Engineer: The target is a DUF3575 domain-containing protein from Cryptobacteroides, possibly just one domain of it: MKSKIWKFWGIMFLVFMMPDAADAQTVGVTANALGWAALSPNVGVEVGFARQWSVSVDGLVNPWSWSNGRKSNLWLVQPEIRFWPRHKFAGHVFGIHGQYGQYDWSMRSMGYVGDFKGAGVSYGYAFMFHERWNVEGTIGFGWNRLDFANRYDPFDRQSCFGPASRDYWGITRIGIRFTYFIK

The starting design is a 91-residue minibinder: SEEMKKILEIILEFWEKLLEELEKNPSPFLVNAAKAYLGQFYPGLRAFIEEEEYDEEYGEEERFEIMYQAVKEFIENIIELVKQMLEAANN

Co-folded model of the target and the binder:
Amino acid sequence: MKSKIWKFWGIMFLVFMMPDAADAQTVGVTANALGWAALSPNVGVEVGFARQWSVSVDGLVNPWSWSNGRKSNLWLVQPEIRFWPRHKFAGHVFGIHGQYGQYDWSMRSMGYVGDFKGAGVSYGYAFMFHERWNVEGTIGFGWNRLDFANRYDPFDRQSCFGPASRDYWGITRIGIRFTYFIK
Amino acid sequence: SEEMKKILEIILEFWEKLLEELEKNPSPFLVNAAKAYLGQFYPGLRAFIEEEEYDEEYGEEERFEIMYQAVKEFIENIIELVKQMLEAANN
Repeated sequence: MKSKIWKFWGIMFLVFMMPDAADAQTVGVTANALGWAALSPNVGVEVGFARQWSVSVDGLVNPWSWSNGRKSNLWLVQPEIRFWPRHKFAGHVFGIHGQYGQYDWSMRSMGYVGDFKGAGVSYGYAFMFHERWNVEGTIGFGWNRLDFANRYDPFDRQSCFGPASRDYWGITRIGIRFTYFIK
Repeated sequence: SEEMKKILEIILEFWEKLLEELEKNPSPFLVNAAKAYLGQFYPGLRAFIEEEEYDEEYGEEERFEIMYQAVKEFIENIIELVKQMLEAANN
């Protein structure tokens, strides 16, 4: 009895999800070339769900470490809702995004570990340069709150300068995004 | 892979040319542009610069020097990492 119930709900879920990939949906995989050039692997998905609207979710990681206590560990996720005044994926685009990530970073005599969160607005310009390829320049400005769980000296194993928090206003998004449309 | 080596060489050339220009002509515009770019993908670098500049006893030239040295050193770290990746790809 229980196994039939789970199979039934599983099949119903798949059926409801499949036909809702409506004619207006456009799905693309995106990457920010500026991030990759800075050795910051990133990938995102963008879904155009209406003539003038899309949503994207970009992810980014930094798993690097060097000698002498230098390291840069980061992951972040940046969802964005985007409005296209003319038509999706063509011309001007405006967005509102949030971001959240965690980091452990050190250089010279200071290390920082904690998380950050924020929100911002963006402007971009995009055009199709091939049947399935889109390129966009984007820049965003907004607010970030960095919460330092610890600040430490990477060369003093017992150091702990304690927690702190800071608010930053500045660039929250910058890139040259290349998007390949699956459909 | 041959394609990965080509990409890494392009990245290396970009960062080496940027470092050379920073050392030759460290204008406030160029240093701040590099900070803005790197700070987007390495927010710890931005946090480090902001914390080191906090001391009210520093003048504008001293704050610029702190920023310049931090940006320059991190670009050197990126270059070091790219060179290590190229060495691994040649094995």

How does it sit?

Analyst: Binder F41 and Y42, where helix 2 runs into a loop, lie against a patch including target L34, A38 and N62. Helix 1 touches target A37, helix 3 meets target W105, Y112 and F148, and helix 4 covers target L39, W64 and W66. All structures and outcomes here are computed, and no experiment supports them.

Engineer: What does the first step, Y42F, R46L and E80Y together, do?

Analyst: It ranks lower than the start. Without its hydroxyl, binder residue 42 loses hydrogen bonds to the backbone of target A38 and L39. Binder L46 packs against target Y168, while Y80 finds no lasting partner. No one mutation can be singled out.

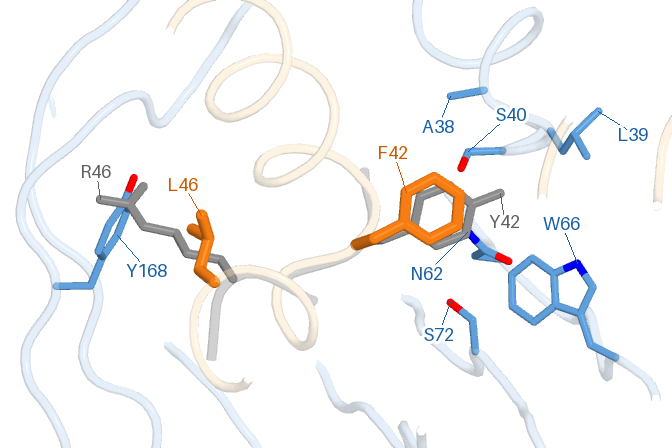
Y42F and R46L near target A38, L39 and Y168, with old side chains gray, new ones orange and target residues blue. Only one of the repeated predictions is pictured each time, with dashes for its possible hydrogen bonds; a bond that most other predictions lack is treated as absent in the text.

Engineer: And Q40N, in helix 2?

Analyst: That ranks higher and becomes the best design so far. The shorter amide keeps a hydrogen bond to the backbone of target R173 and still rests on R173 and I174, but drops the bond to T172. It may fit this strand more comfortably, though the contacts alone don't explain the gain.

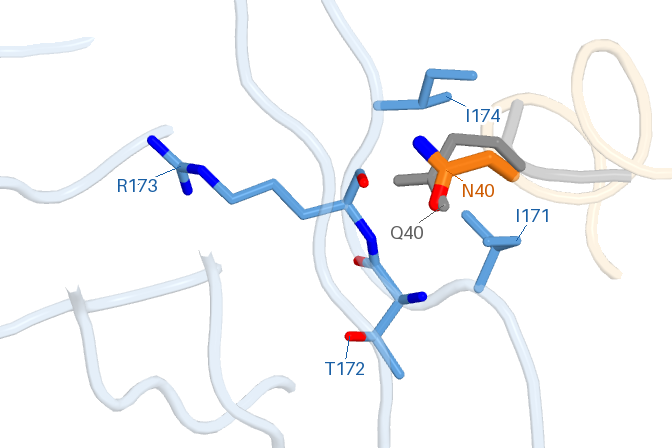
Q40N beside target I171, T172, R173 and I174.

Engineer: With N40 carried forward, what about E51V in helix 3?

Analyst: The ranking hardly moves, so E51 stays. Valine gives up salt bridges to target R151 and R166 but still packs against Y112 and F148, suggesting those charge pairs are dispensable.

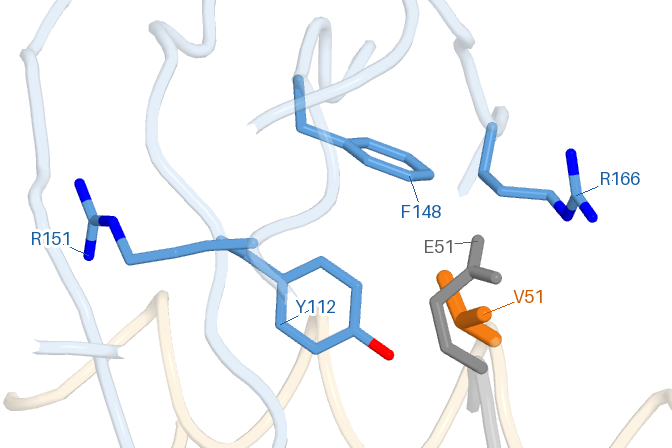
E51V with target Y112, F148, R151 and R166.

Engineer: How do A47L, F74V and N77Y fare together?

Analyst: They leave the design about as likely to bind, by the model, and aren't kept. Binder L47 reaches beyond target F148 to L146 and Y168. In helix 4, V74 loses most of the phenylalanine's contact, and Y77 lacks the asparagine's hydrogen bonds to target W66 and R70. Gains and losses may cancel.

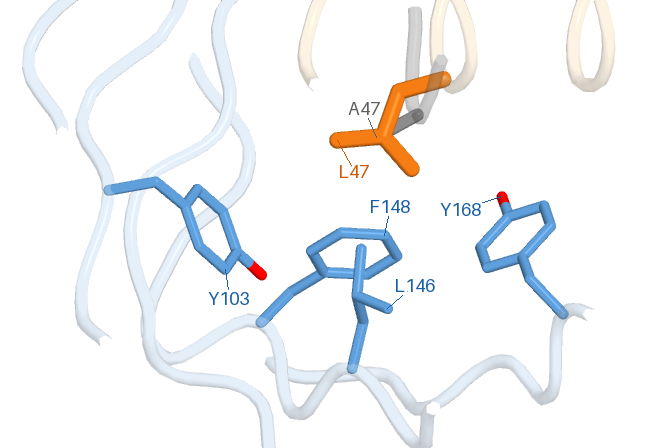
A47L among target Y103, L146, F148 and Y168.

Engineer: And F74V alone?

Analyst: It ranks level with the best design so far, which stands. The phenylalanine lies against target W66 and W105, whereas valine only grazes M107. That aromatic packing apparently contributes little.

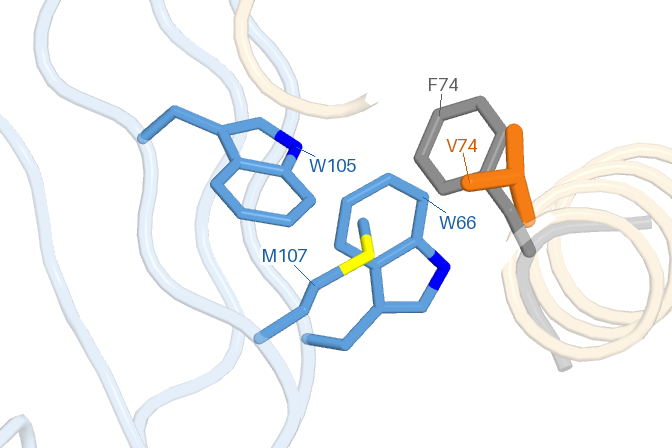
F74V near target W66, W105 and M107.

Engineer: What happens with E80K, in helix 4?

Analyst: The model makes this less likely to bind. The glutamate packs against target W66 and forms a salt bridge with R70, while lysine holds no steady contact. Trading an acid for a positive charge near that arginine plausibly accounts for the drop.

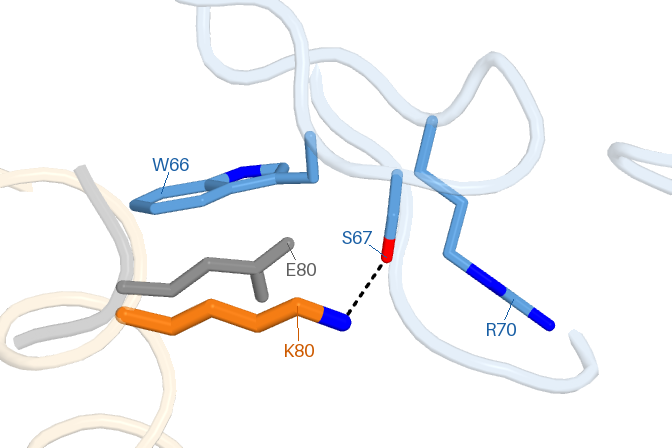
E80K beside target W66, S67 and R70.

Engineer: Take N40R, Y42F and L45F as a set.

Analyst: The rank is essentially unchanged, and none is adopted. Binder R40 bonds to the backbone of target T172 instead of R173, F42 again lacks the tyrosine's hydrogen bonds, and F45 lies on target W105 as leucine does. Losing the hydroxyl is tolerated in this company, though the contacts don't show why.

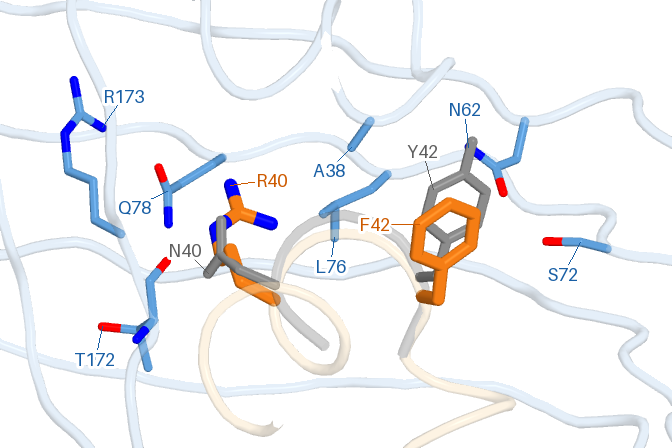
Y42F and N40R with target A38, N62, S72, T172 and R173.

Engineer: What about L45K, in helix 3?

Analyst: It ranks lower. Lysine still reaches target W105 and adds M107, so touching more residues is no guarantee. A charged group probably suits this nonpolar surface less well than leucine.

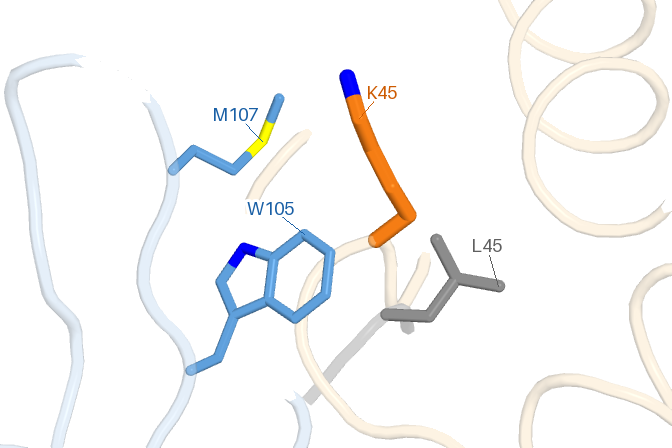
L45K against target W105 and M107.

Engineer: How does the combination of F41H, L45Q and L81F rank?

Analyst: Far lower. Binder F41 nestles among target N32, L34, G35, S40, L60 and I174, but the smaller, more polar histidine touches only G35 and A38, and the backbone hydrogen bond to N62 goes. Binder Q45 and F81 keep their predecessors' partners. Position 41 is the leading suspect, although Q45 also puts a polar group on target W105.

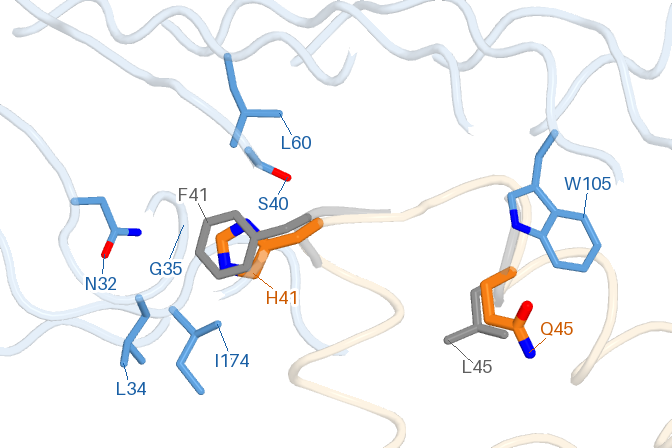
F41H and L45Q with target L34, G35, L60, W105 and I174.

Engineer: And L45V?

Analyst: By the model, binding becomes less likely. Valine is nonpolar but shorter than leucine, and only brushes target W105. This position seems to need reach as well as hydrophobic character, which fits phenylalanine being tolerated earlier.

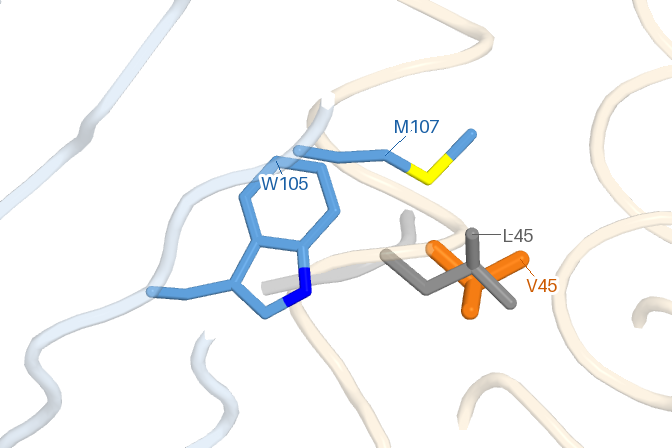
L45V near target W105 and M107.

Engineer: What does the neighbouring mutation G44F do?

Analyst: It lowers the rank. Glycine scarcely meets target W105, and the new ring packs against both W105 and S72. However, binder Y42, P43 and L45 lose their packing on target W64, F116 and W105, respectively. The added bulk appears to displace its neighbours.

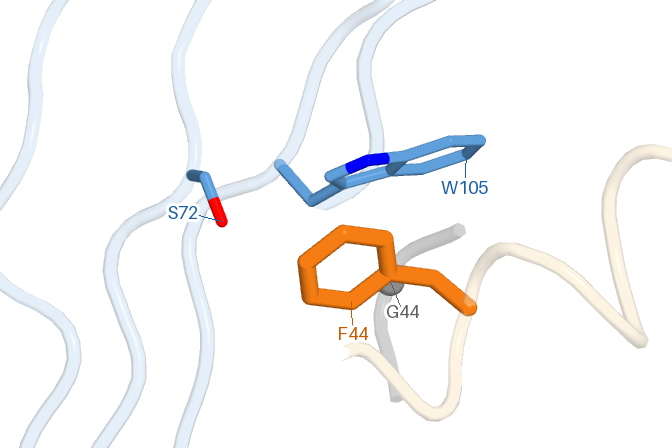
G44F beside target S72 and W105.

Engineer: What comes of E50A, I78V and L81A?

Analyst: This version ranks below the best design so far. Binder A50 no longer packs against target Y168, while V78 keeps hold of target L39. Binder A81 largely vacates the hydrophobic patch of target L39, W64 and W66 that leucine covers. That is a plausible cost, but the three mutations aren't separated.

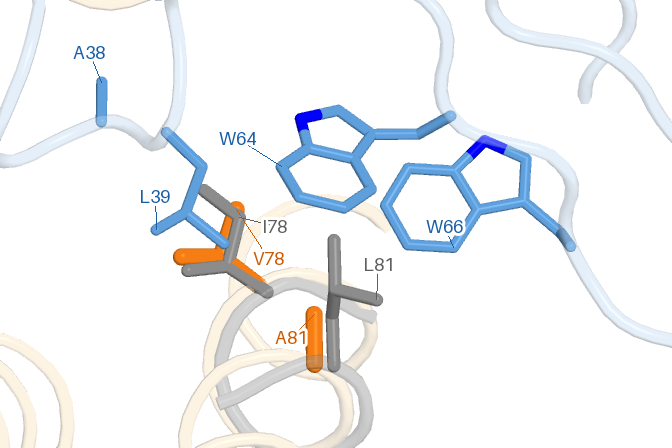
L81A and I78V facing target A38, L39, W64 and W66.

Engineer: How about R46L, A47V and F74K?

Analyst: The result is more likely to bind, by the model, and all three join N40 in the best design so far. Alanine at binder position 47 touches only target F148, whereas valine meets W105, Y112, F148 and Y168. Binder L46 loses the arginine's contact with target Y168, and K74 just skims target W66. Filling the aromatic cluster is an appealing explanation, but A47V never appears alone, and the earlier set containing leucine there brings no gain.

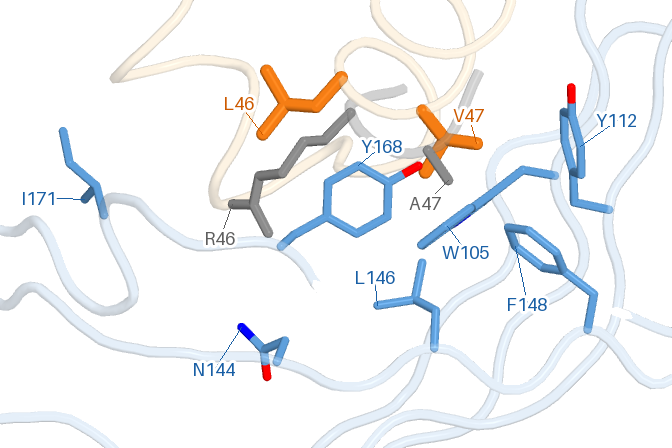
A47V and R46L with target W105, Y112, F148 and Y168.

Engineer: From that design, what does Y54E in helix 3 do?

Analyst: It makes no real difference to the rank and isn't retained. The tyrosine has no lasting target contact, and glutamate gains a salt bridge to target R166. As with binder E51, pairing with that arginine seems to count for little.

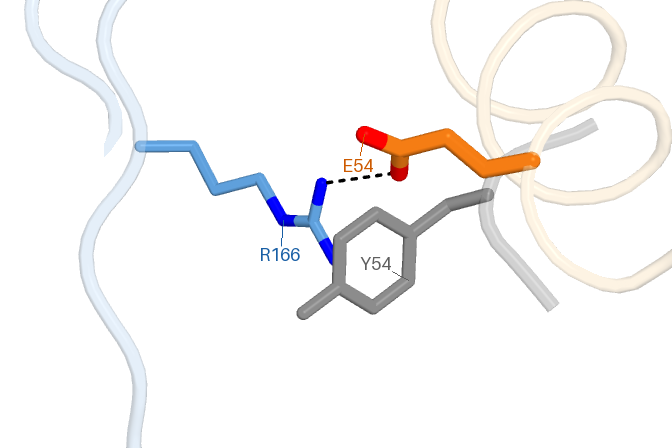
Y54E beside target R166.

Engineer: And V82T, in helix 4?

Analyst: The predicted likelihood of binding stays about the same, so valine remains. Threonine, similar in size but polar, has only a faint touch on target L39 where valine packs. Binder I78 and L81 also cover that leucine, perhaps making this contact redundant.

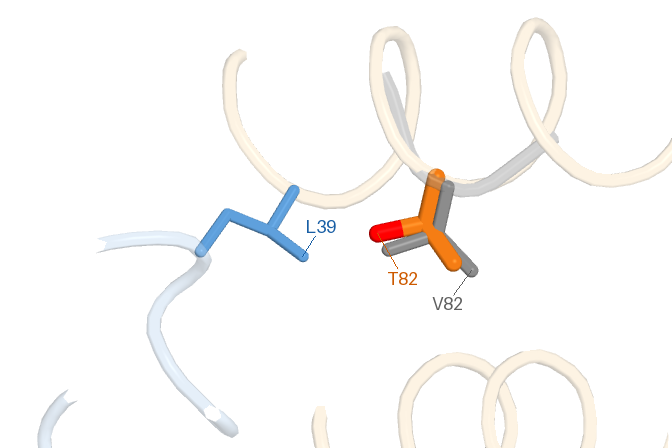
V82T near target L39.

Engineer: Does I7M in helix 1 change anything?

Analyst: It ranks about equally and is left out. Neither side chain consistently reaches the target, so the interface has little to gain or lose.

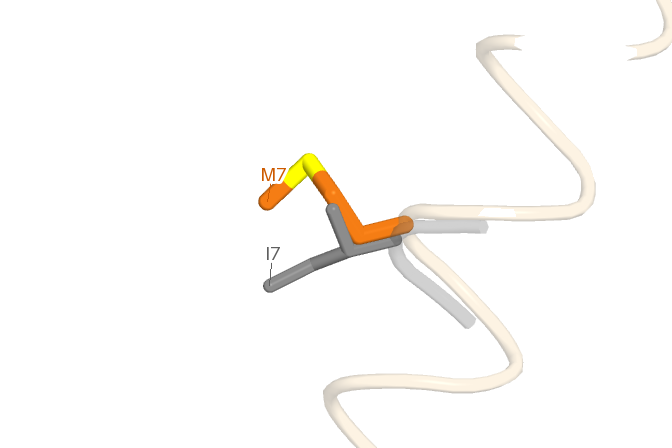
I7M, with no target residue close enough to draw.

Engineer: What about M67A, in helix 4?

Analyst: The rank holds steady, and methionine stays. This binder position has no regular target contact before or after the side chain is trimmed.

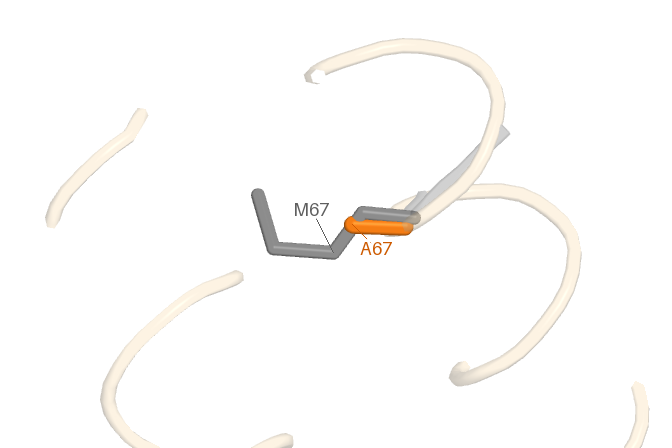
M67A, with no target residue within drawing range.

Engineer: And Y42F with I78L and Q84K?

Analyst: That ranks lower. Binder F42 loses the hydrogen bond to the backbone of target A38 and the packing on W64, and binder N40 loses its bond to target R173. Binder L78 still meets target L39, and K84 only grazes target S67. The missing hydroxyl may matter, but Y42F always comes with other mutations, and one such set holds its rank.

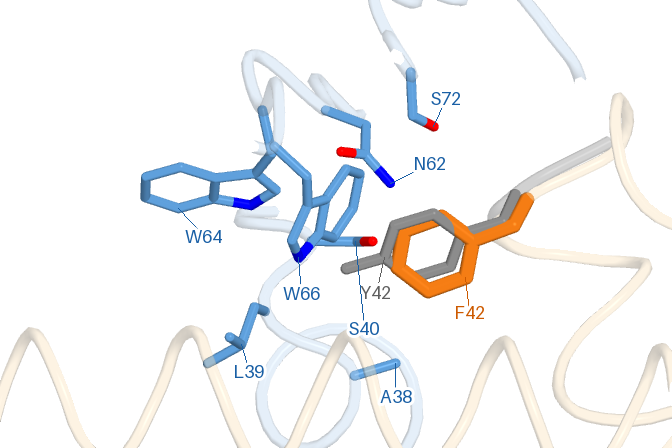
Y42F among target A38, L39, N62, W64 and S72.

Engineer: Which design comes out best overall?

Analyst: The one carrying Q40N, R46L, A47V and F74K, which ranks higher than the start and has a confidently predicted interface: SEEMKKILEIILEFWEKLLEELEKNPSPFLVNAAKAYLGNFYPGLLVFIEEEEYDEEYGEEERFEIMYQAVKEKIENIIELVKQMLEAANN

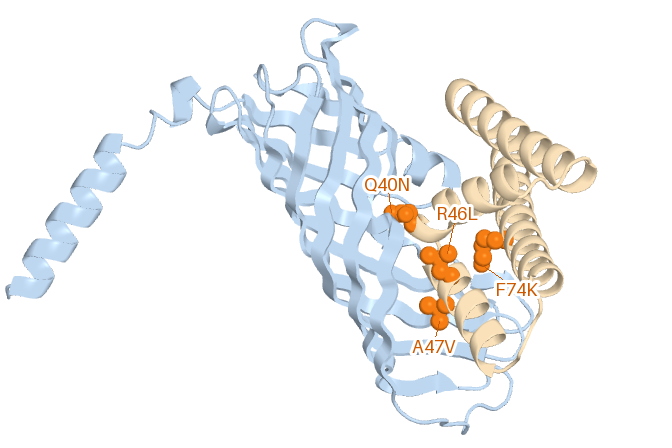
The whole final complex, with the target pale blue, the binder pale orange and side chains that differ from the start as orange spheres.

Engineer: So what does this target want from a binder?

Analyst: The predictions favor nonpolar side chains sized to its hydrophobic patches: F41 against target L34 and L60, a residue with leucine's reach at 45 by target W105, V47 in the aromatic cluster, and a large residue at 81 over target L39, W64 and W66. Support for 41, 47 and 81 comes only from combined mutations. Among polar contacts, they favor N40 along the backbone at target R173, an acid at 80 near target R70 and, less certainly, Y42 bonded to target A38.

They weigh against bulk at binder position 44, lysine or valine at 45, lysine at 80 and, tentatively, histidine at 41 or alanine at 81. Salt bridges to target R166, an aromatic ring at binder position 74 and the substitutions at 7, 67 and 82 make little predicted difference.